Client: My target is an S24 family peptidase from Fulvimarina endophytica: MIEVVGDSMDPTIRDGDVLLIRHDRTTLQATIGNVIVLTLDDLLYVKRLQGSDQGDMLLTSDNEFYTPIRIPRREWDERVRIHGLAFWHGGSIRKR

My starting binder is this nanobody: QVQLVESGGGLVQAGGSLRLSCAASGRISSNYQMGWFRQAPGKERESVAAIDSSGDSTHYADSVKGRFTISRDNSKNTVYLQMNSLKPEDTAVYYCAALSQLGVRGQYEGDYWGQGTQVTVSS

Where do they meet?

Consultant: The site includes the target's I2 to M9 loop, its L43 to K47 strand and the stretch from E64 to R70. The nanobody's CDR3 loop reaches all three, while CDR1, CDR2 and some framework residues gather around target F65 to T67. Numbering is sequential along each chain, without an antibody scheme. All structures and binding outcomes here are computed predictions, not measurements. Each mutant edits the binder and is compared with the baseline, the best design so far.

Client: Suppose someone swaps in S57Y. Is that an upgrade for binding?

Consultant: Yes, a predicted upgrade, and it becomes the baseline. Serine at this CDR2 position touches only target T67, whereas tyrosine also reaches P68 and R70. The larger side chain probably helps by covering more surface. Nearby, binder D52 comes into contact with target T67.

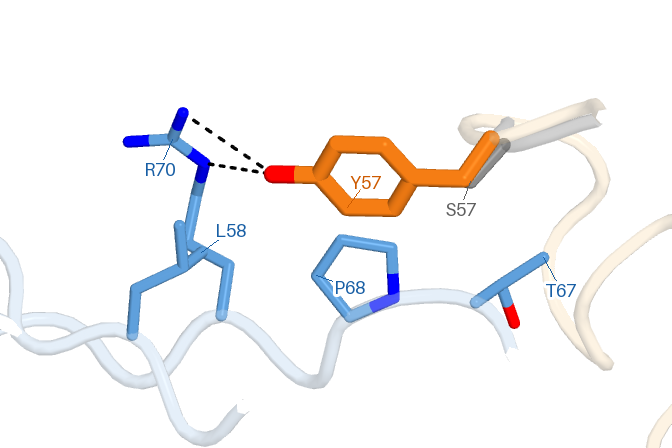
S57Y beside target T67, P68 and R70, with the old side chain gray, the new one orange and target residues blue. Here and below, any dashes link polar atoms that lie close in one sampled model; the description keeps to bonds found in a majority of the models.

Client: Is R105S likely to gain or lose affinity?

Consultant: Neither; predicted affinity holds, and the baseline keeps arginine. Serine at this CDR3 position gives up the salt bridge to target E3 and the contact with V5, but retains the backbone hydrogen bond to E3. The salt bridge therefore seems dispensable.

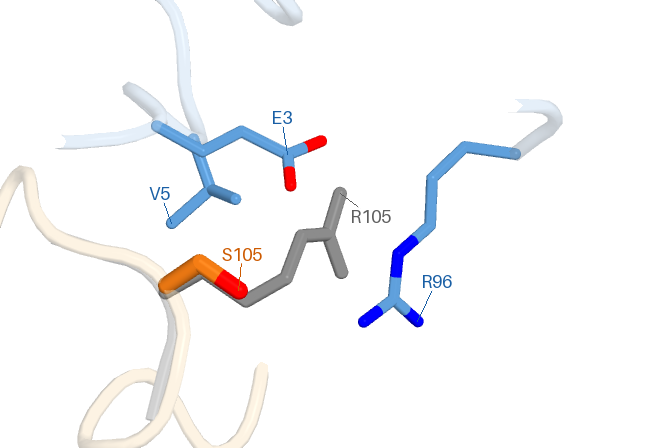
R105S with target E3 and V5.

Client: Is Q33F with Q101S an improvement on the baseline?

Consultant: No, a large predicted step backward. In the baseline, binder Q33 in CDR1 hydrogen-bonds to target F65 and T67, and binder Q101 in CDR3 to target K47 and T67. The mutant cannot be placed reliably on the target, so its contacts are unknown. Losing those polar links is a plausible cause, but neither edit can be singled out.

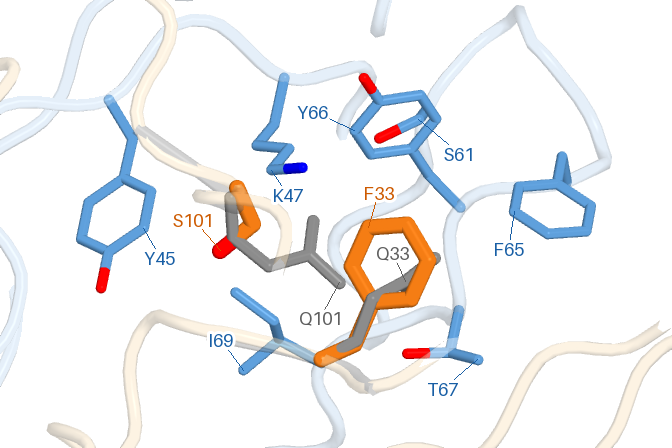
Q33F and Q101S with target K47, F65, Y66 and T67.

Client: Would Y57I be an upgrade?

Consultant: No, more of a wash in the predictions, so tyrosine stays. Isoleucine still rests against target T67 and P68 but misses R70. Reaching P68, which serine fails to do, may matter more than having an aromatic ring.

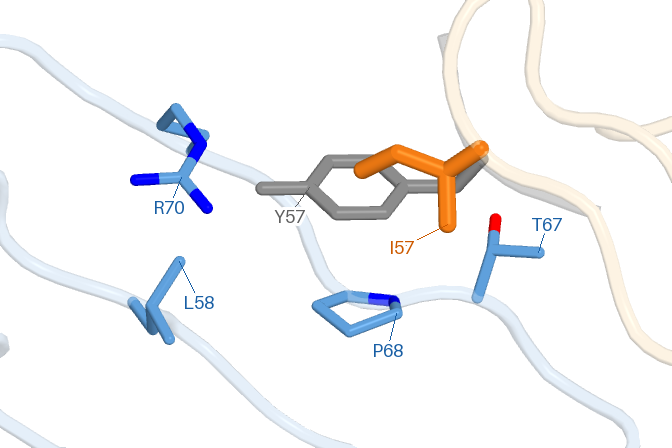
Y57I with target T67, P68 and R70.

Client: Assess Q107N: does it gain or lose affinity?

Consultant: It is predicted to gain, and joins S57Y in the baseline. The shorter amide keeps its hydrogen bond to the backbone of target L44 and its contact with L43. Elsewhere in CDR3, binder L102 gains a backbone hydrogen bond with target V46, and binder V104 meets target Y45 and V46. Shortening the side chain may let the loop settle closer to the strand.

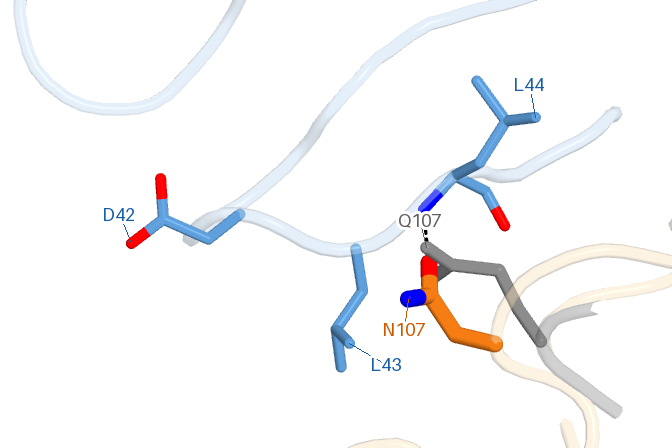
Q107N with target D42, L43 and L44.

Client: Does S100D with L102I improve on that baseline?

Consultant: No, computed binding is far worse. CDR3 position 100 only grazes target Y66, before and after. Isoleucine at 102 still touches target L43 and Y45, but the backbone bond to V46 disappears. A new salt bridge between binder D56 and target R70 does not compensate. Either the added charge or the branching near the backbone could disturb the loop.

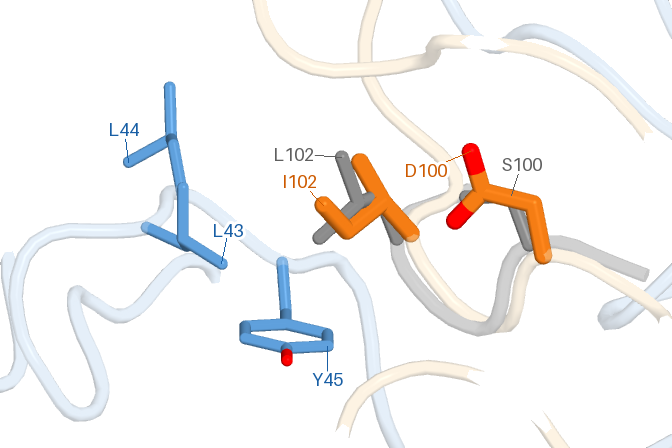
S100D and L102I with target L43, L44 and Y45.

Client: Suppose S100I goes in alone. Is that an upgrade?

Consultant: No, a severe predicted downgrade. No dependable bound arrangement emerges, so there are no new contacts to read. Since serine here hardly meets the target, my inference is that it supports the shape of CDR3 in a way bulky isoleucine cannot.

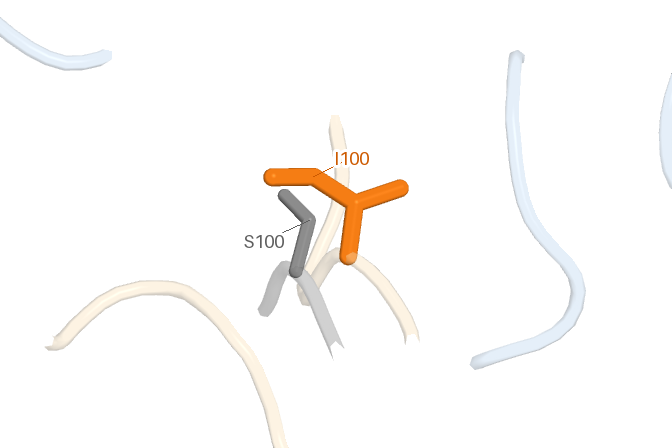
S100I, with no target residue close enough to be drawn.

Client: Which way is affinity likely to move with N107L?

Consultant: It is expected to fall. Leucine is close to asparagine in size and still touches target L43, but its side chain cannot hydrogen-bond to the backbone of target L44. That bond appears valuable despite the hydrophobic surroundings.

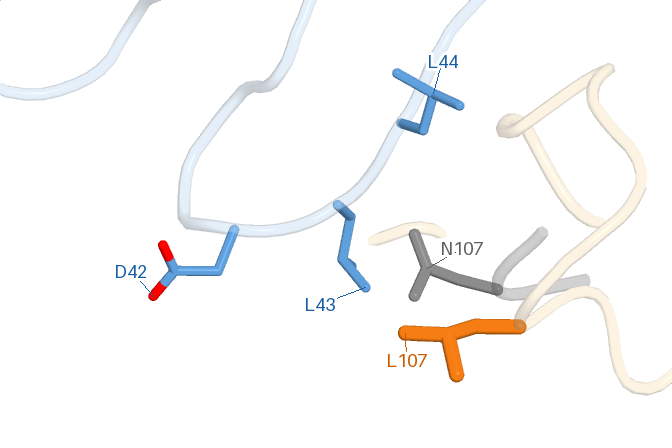
N107L with target L43 and L44.

Client: Is G103N with G106S an improvement?

Consultant: Yes, a predicted improvement, and both CDR3 edits enter the baseline. Asparagine keeps glycine's backbone bond with target V5, adds hydrogen bonds to target S8 and the V46 backbone, and nestles against V46. Serine at 106 merely brushes target L44. Binder L102 and V104 lose their own contacts with target V46. The new polar links suggest N103 contributes more, but the edits are not separated here.

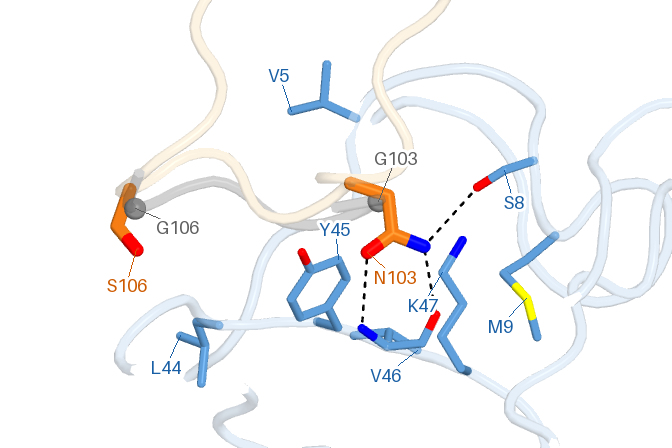
G103N and G106S with target V5, S8, L44 and V46.

Client: Would swapping in D52E be an upgrade?

Consultant: No, a modelled downgrade. Both acids at this CDR2 position lie against target T67, so the contacts do not explain the loss.

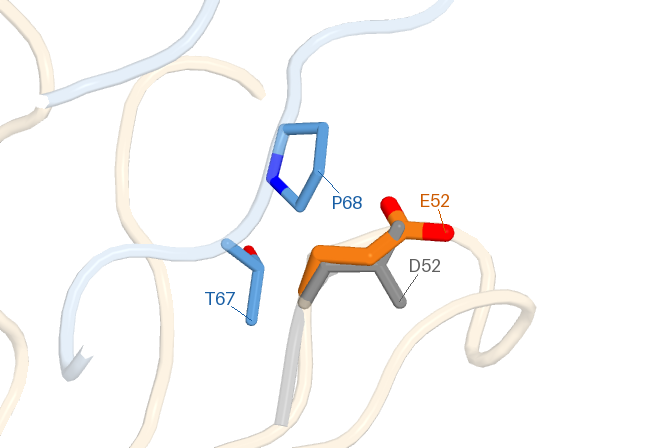
D52E with target T67 and P68.

Client: Does H59D with N107Y gain or lose affinity?

Consultant: It is predicted to lose a great deal. Binder H59 in CDR2 touches target E64 and F65 and hydrogen-bonds to the E64 backbone; aspartate scarcely reaches E64, whose like charge may repel it. Tyrosine at 107 contacts target L43 and L44 but lacks asparagine's bond to the backbone. Either edit could be responsible.

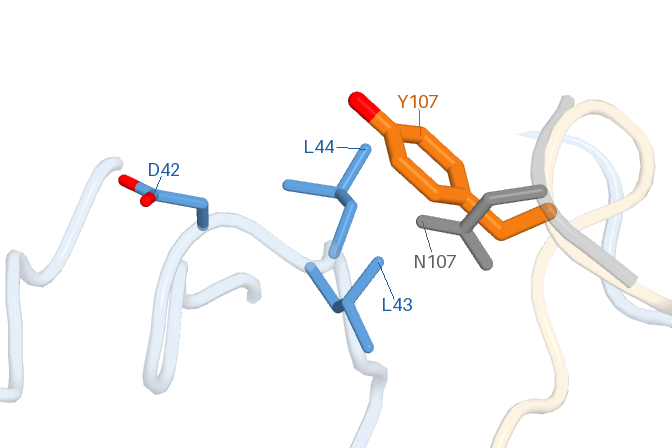
N107Y with target D42, L43 and L44.

Client: Is N103K an improvement on the baseline?

Consultant: No, a long step backward in predicted binding. Lysine keeps the backbone bond with target V5 and lies along V5, S8 and Y66, but loses the hydrogen bonds to S8 and V46. Binder Q101 also loses its backbone bond to target K47. A long, charged side chain seems poorly matched to a spot that accommodates a compact amide.

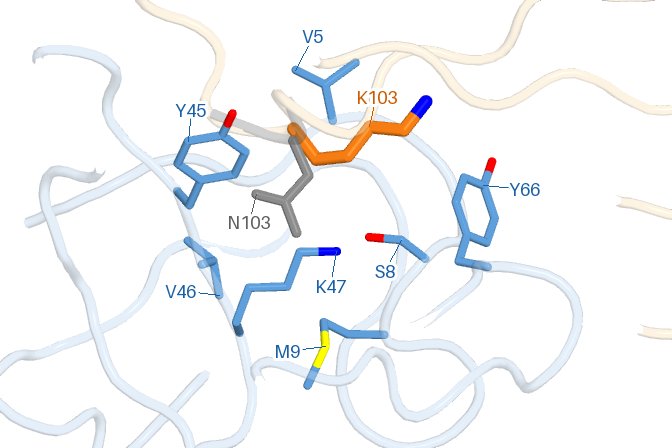
N103K with target V5, S8, V46 and Y66.

Client: Suppose L102Y and N107W go in together. Is that an upgrade?

Consultant: No, a large computed downgrade. Tyrosine at 102 keeps leucine's contacts with target L43 and Y45 and adds L44. Tryptophan at 107 loses the bond to target L44 and only skims L43. This echoes N107L, though the extra bulk at 102 may share the blame.

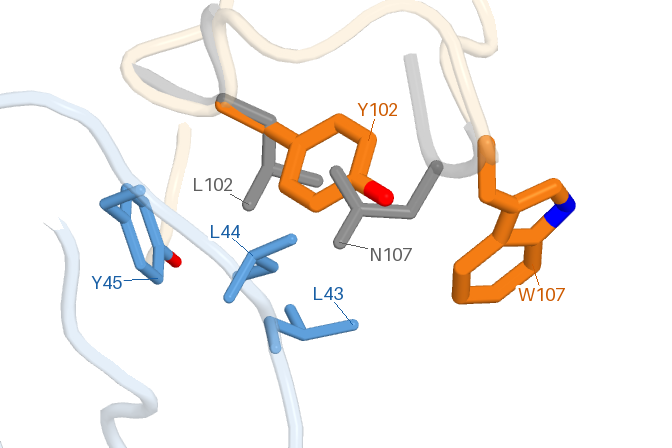
L102Y and N107W with target L43, L44 and Y45.

Client: Assess R105F for a gain or loss of affinity.

Consultant: A loss is predicted. Phenylalanine keeps the backbone bond to target E3 and touches E3 and V5, without the salt bridge. Serine also lacks that bridge and is tolerated on an earlier baseline, so the trouble may be a bulky, nonpolar ring beside an acid.

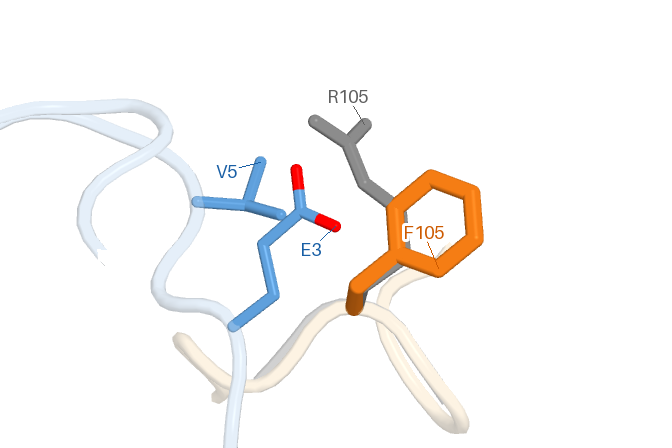
R105F with target E3 and V5.

Client: Does A50K with Q101I improve on the baseline?

Consultant: No, it is a major step backward in the predictions. Lysine at CDR2 position 50 touches target F65 as alanine does, but brings bulk and charge to an aromatic contact. Isoleucine at 101 retains the bond from its backbone to target K47, losing glutamine's side-chain bonds to K47 and T67 and its contact with I69. Binder Y57 and H59 lose contacts too. Both edits may contribute.

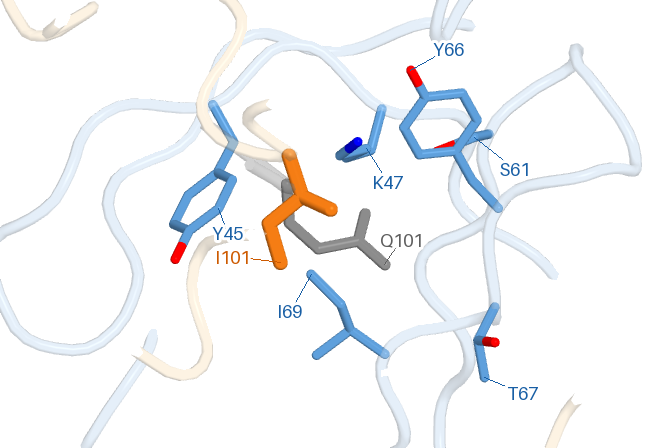
Q101I with target K47, T67 and I69.

Client: Would Y57S with N103G be an upgrade?

Consultant: No, a predicted downgrade. Both edits restore starting residues: serine gives up target P68 and R70, and glycine gives up the bonds to target S8 and V46. Binder N107 also loses its bond to target L44. This fits the earlier gains without showing how much each position supplies.

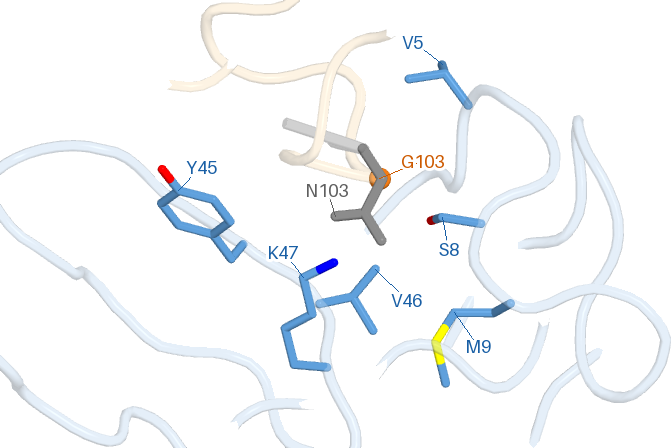
N103G with target V5, S8 and V46.

Client: Is R105D likely to gain or lose affinity?

Consultant: It is expected to lose. The backbone bond to target E3 and contacts with E3 and V5 persist, but the salt bridge gives way to neighbouring negative charges. Repulsion would explain why aspartate costs something where neutral serine does not.

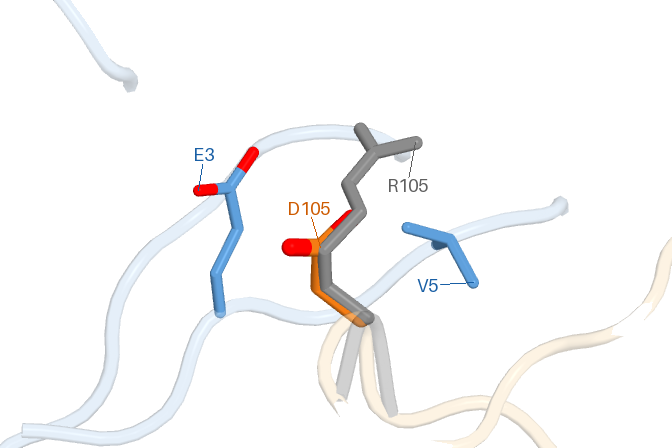
R105D with target E3 and V5.

Client: Is S100T with V104N an improvement?

Consultant: No, modelled binding is far worse. Threonine, like serine, only grazes target Y66. Valine at 104 sits among target I2, L44 and Y45, whereas asparagine leaves that hydrophobic patch and just brushes V5. Binder N103 also loses its bonds to target V5 and S8. Polarity at 104 is a plausible cause, but S100I shows that position 100 is sensitive too.

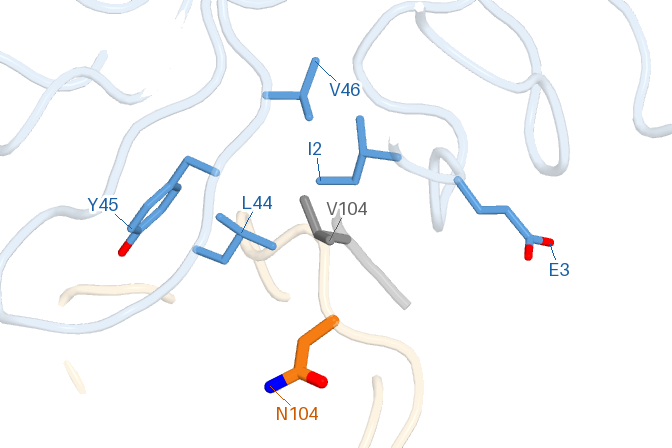
V104N with target I2, L44 and Y45.

Client: Which design comes out best overall?

Consultant: The one carrying S57Y, G103N, G106S and Q107N. Its predicted binding is far better than the starting nanobody's, and its interface is modelled with confidence. Its sequence is: QVQLVESGGGLVQAGGSLRLSCAASGRISSNYQMGWFRQAPGKERESVAAIDSSGDYTHYADSVKGRFTISRDNSKNTVYLQMNSLKPEDTAVYYCAALSQLNVRSNYEGDYWGQGTQVTVSS

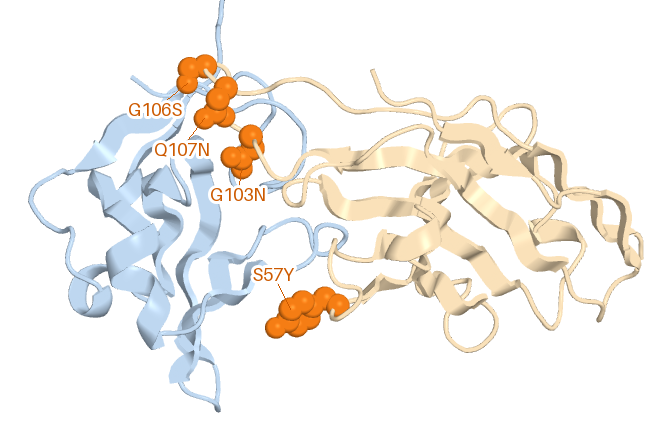
The final complex, with the target pale blue, the binder pale orange and side chains that differ from the start as orange spheres.

Client: What does this target want from a binder?

Consultant: The predictions favor a CDR3 that combines hydrogen bonds with hydrophobic contact. Short amides suit binder positions 103 and 107, reaching target S8 and the backbone of V46 and L44. Binder L102 and V104 cover target I2 and L43 to Y45, while binder Q101 links target K47 and T67. The case for those three is less direct, since they change only in paired edits.

Outside CDR3, the predictions favor tyrosine or isoleucine at binder position 57, large enough to reach target P68, and aspartate over glutamate at 52. The best design also surrounds target F65 with binder F37, S47, A50 and L99, and keeps binder Q33 and H59 bonded to the backbone of that target loop.

As for what to avoid in the binder, the predictions argue against lysine at 103, hydrophobic or aromatic replacements at 107, and aspartate or phenylalanine at 105, where arginine or serine serves. They also favor keeping serine at 100: it has little contact with the target, yet every mutant that changes it fares far worse.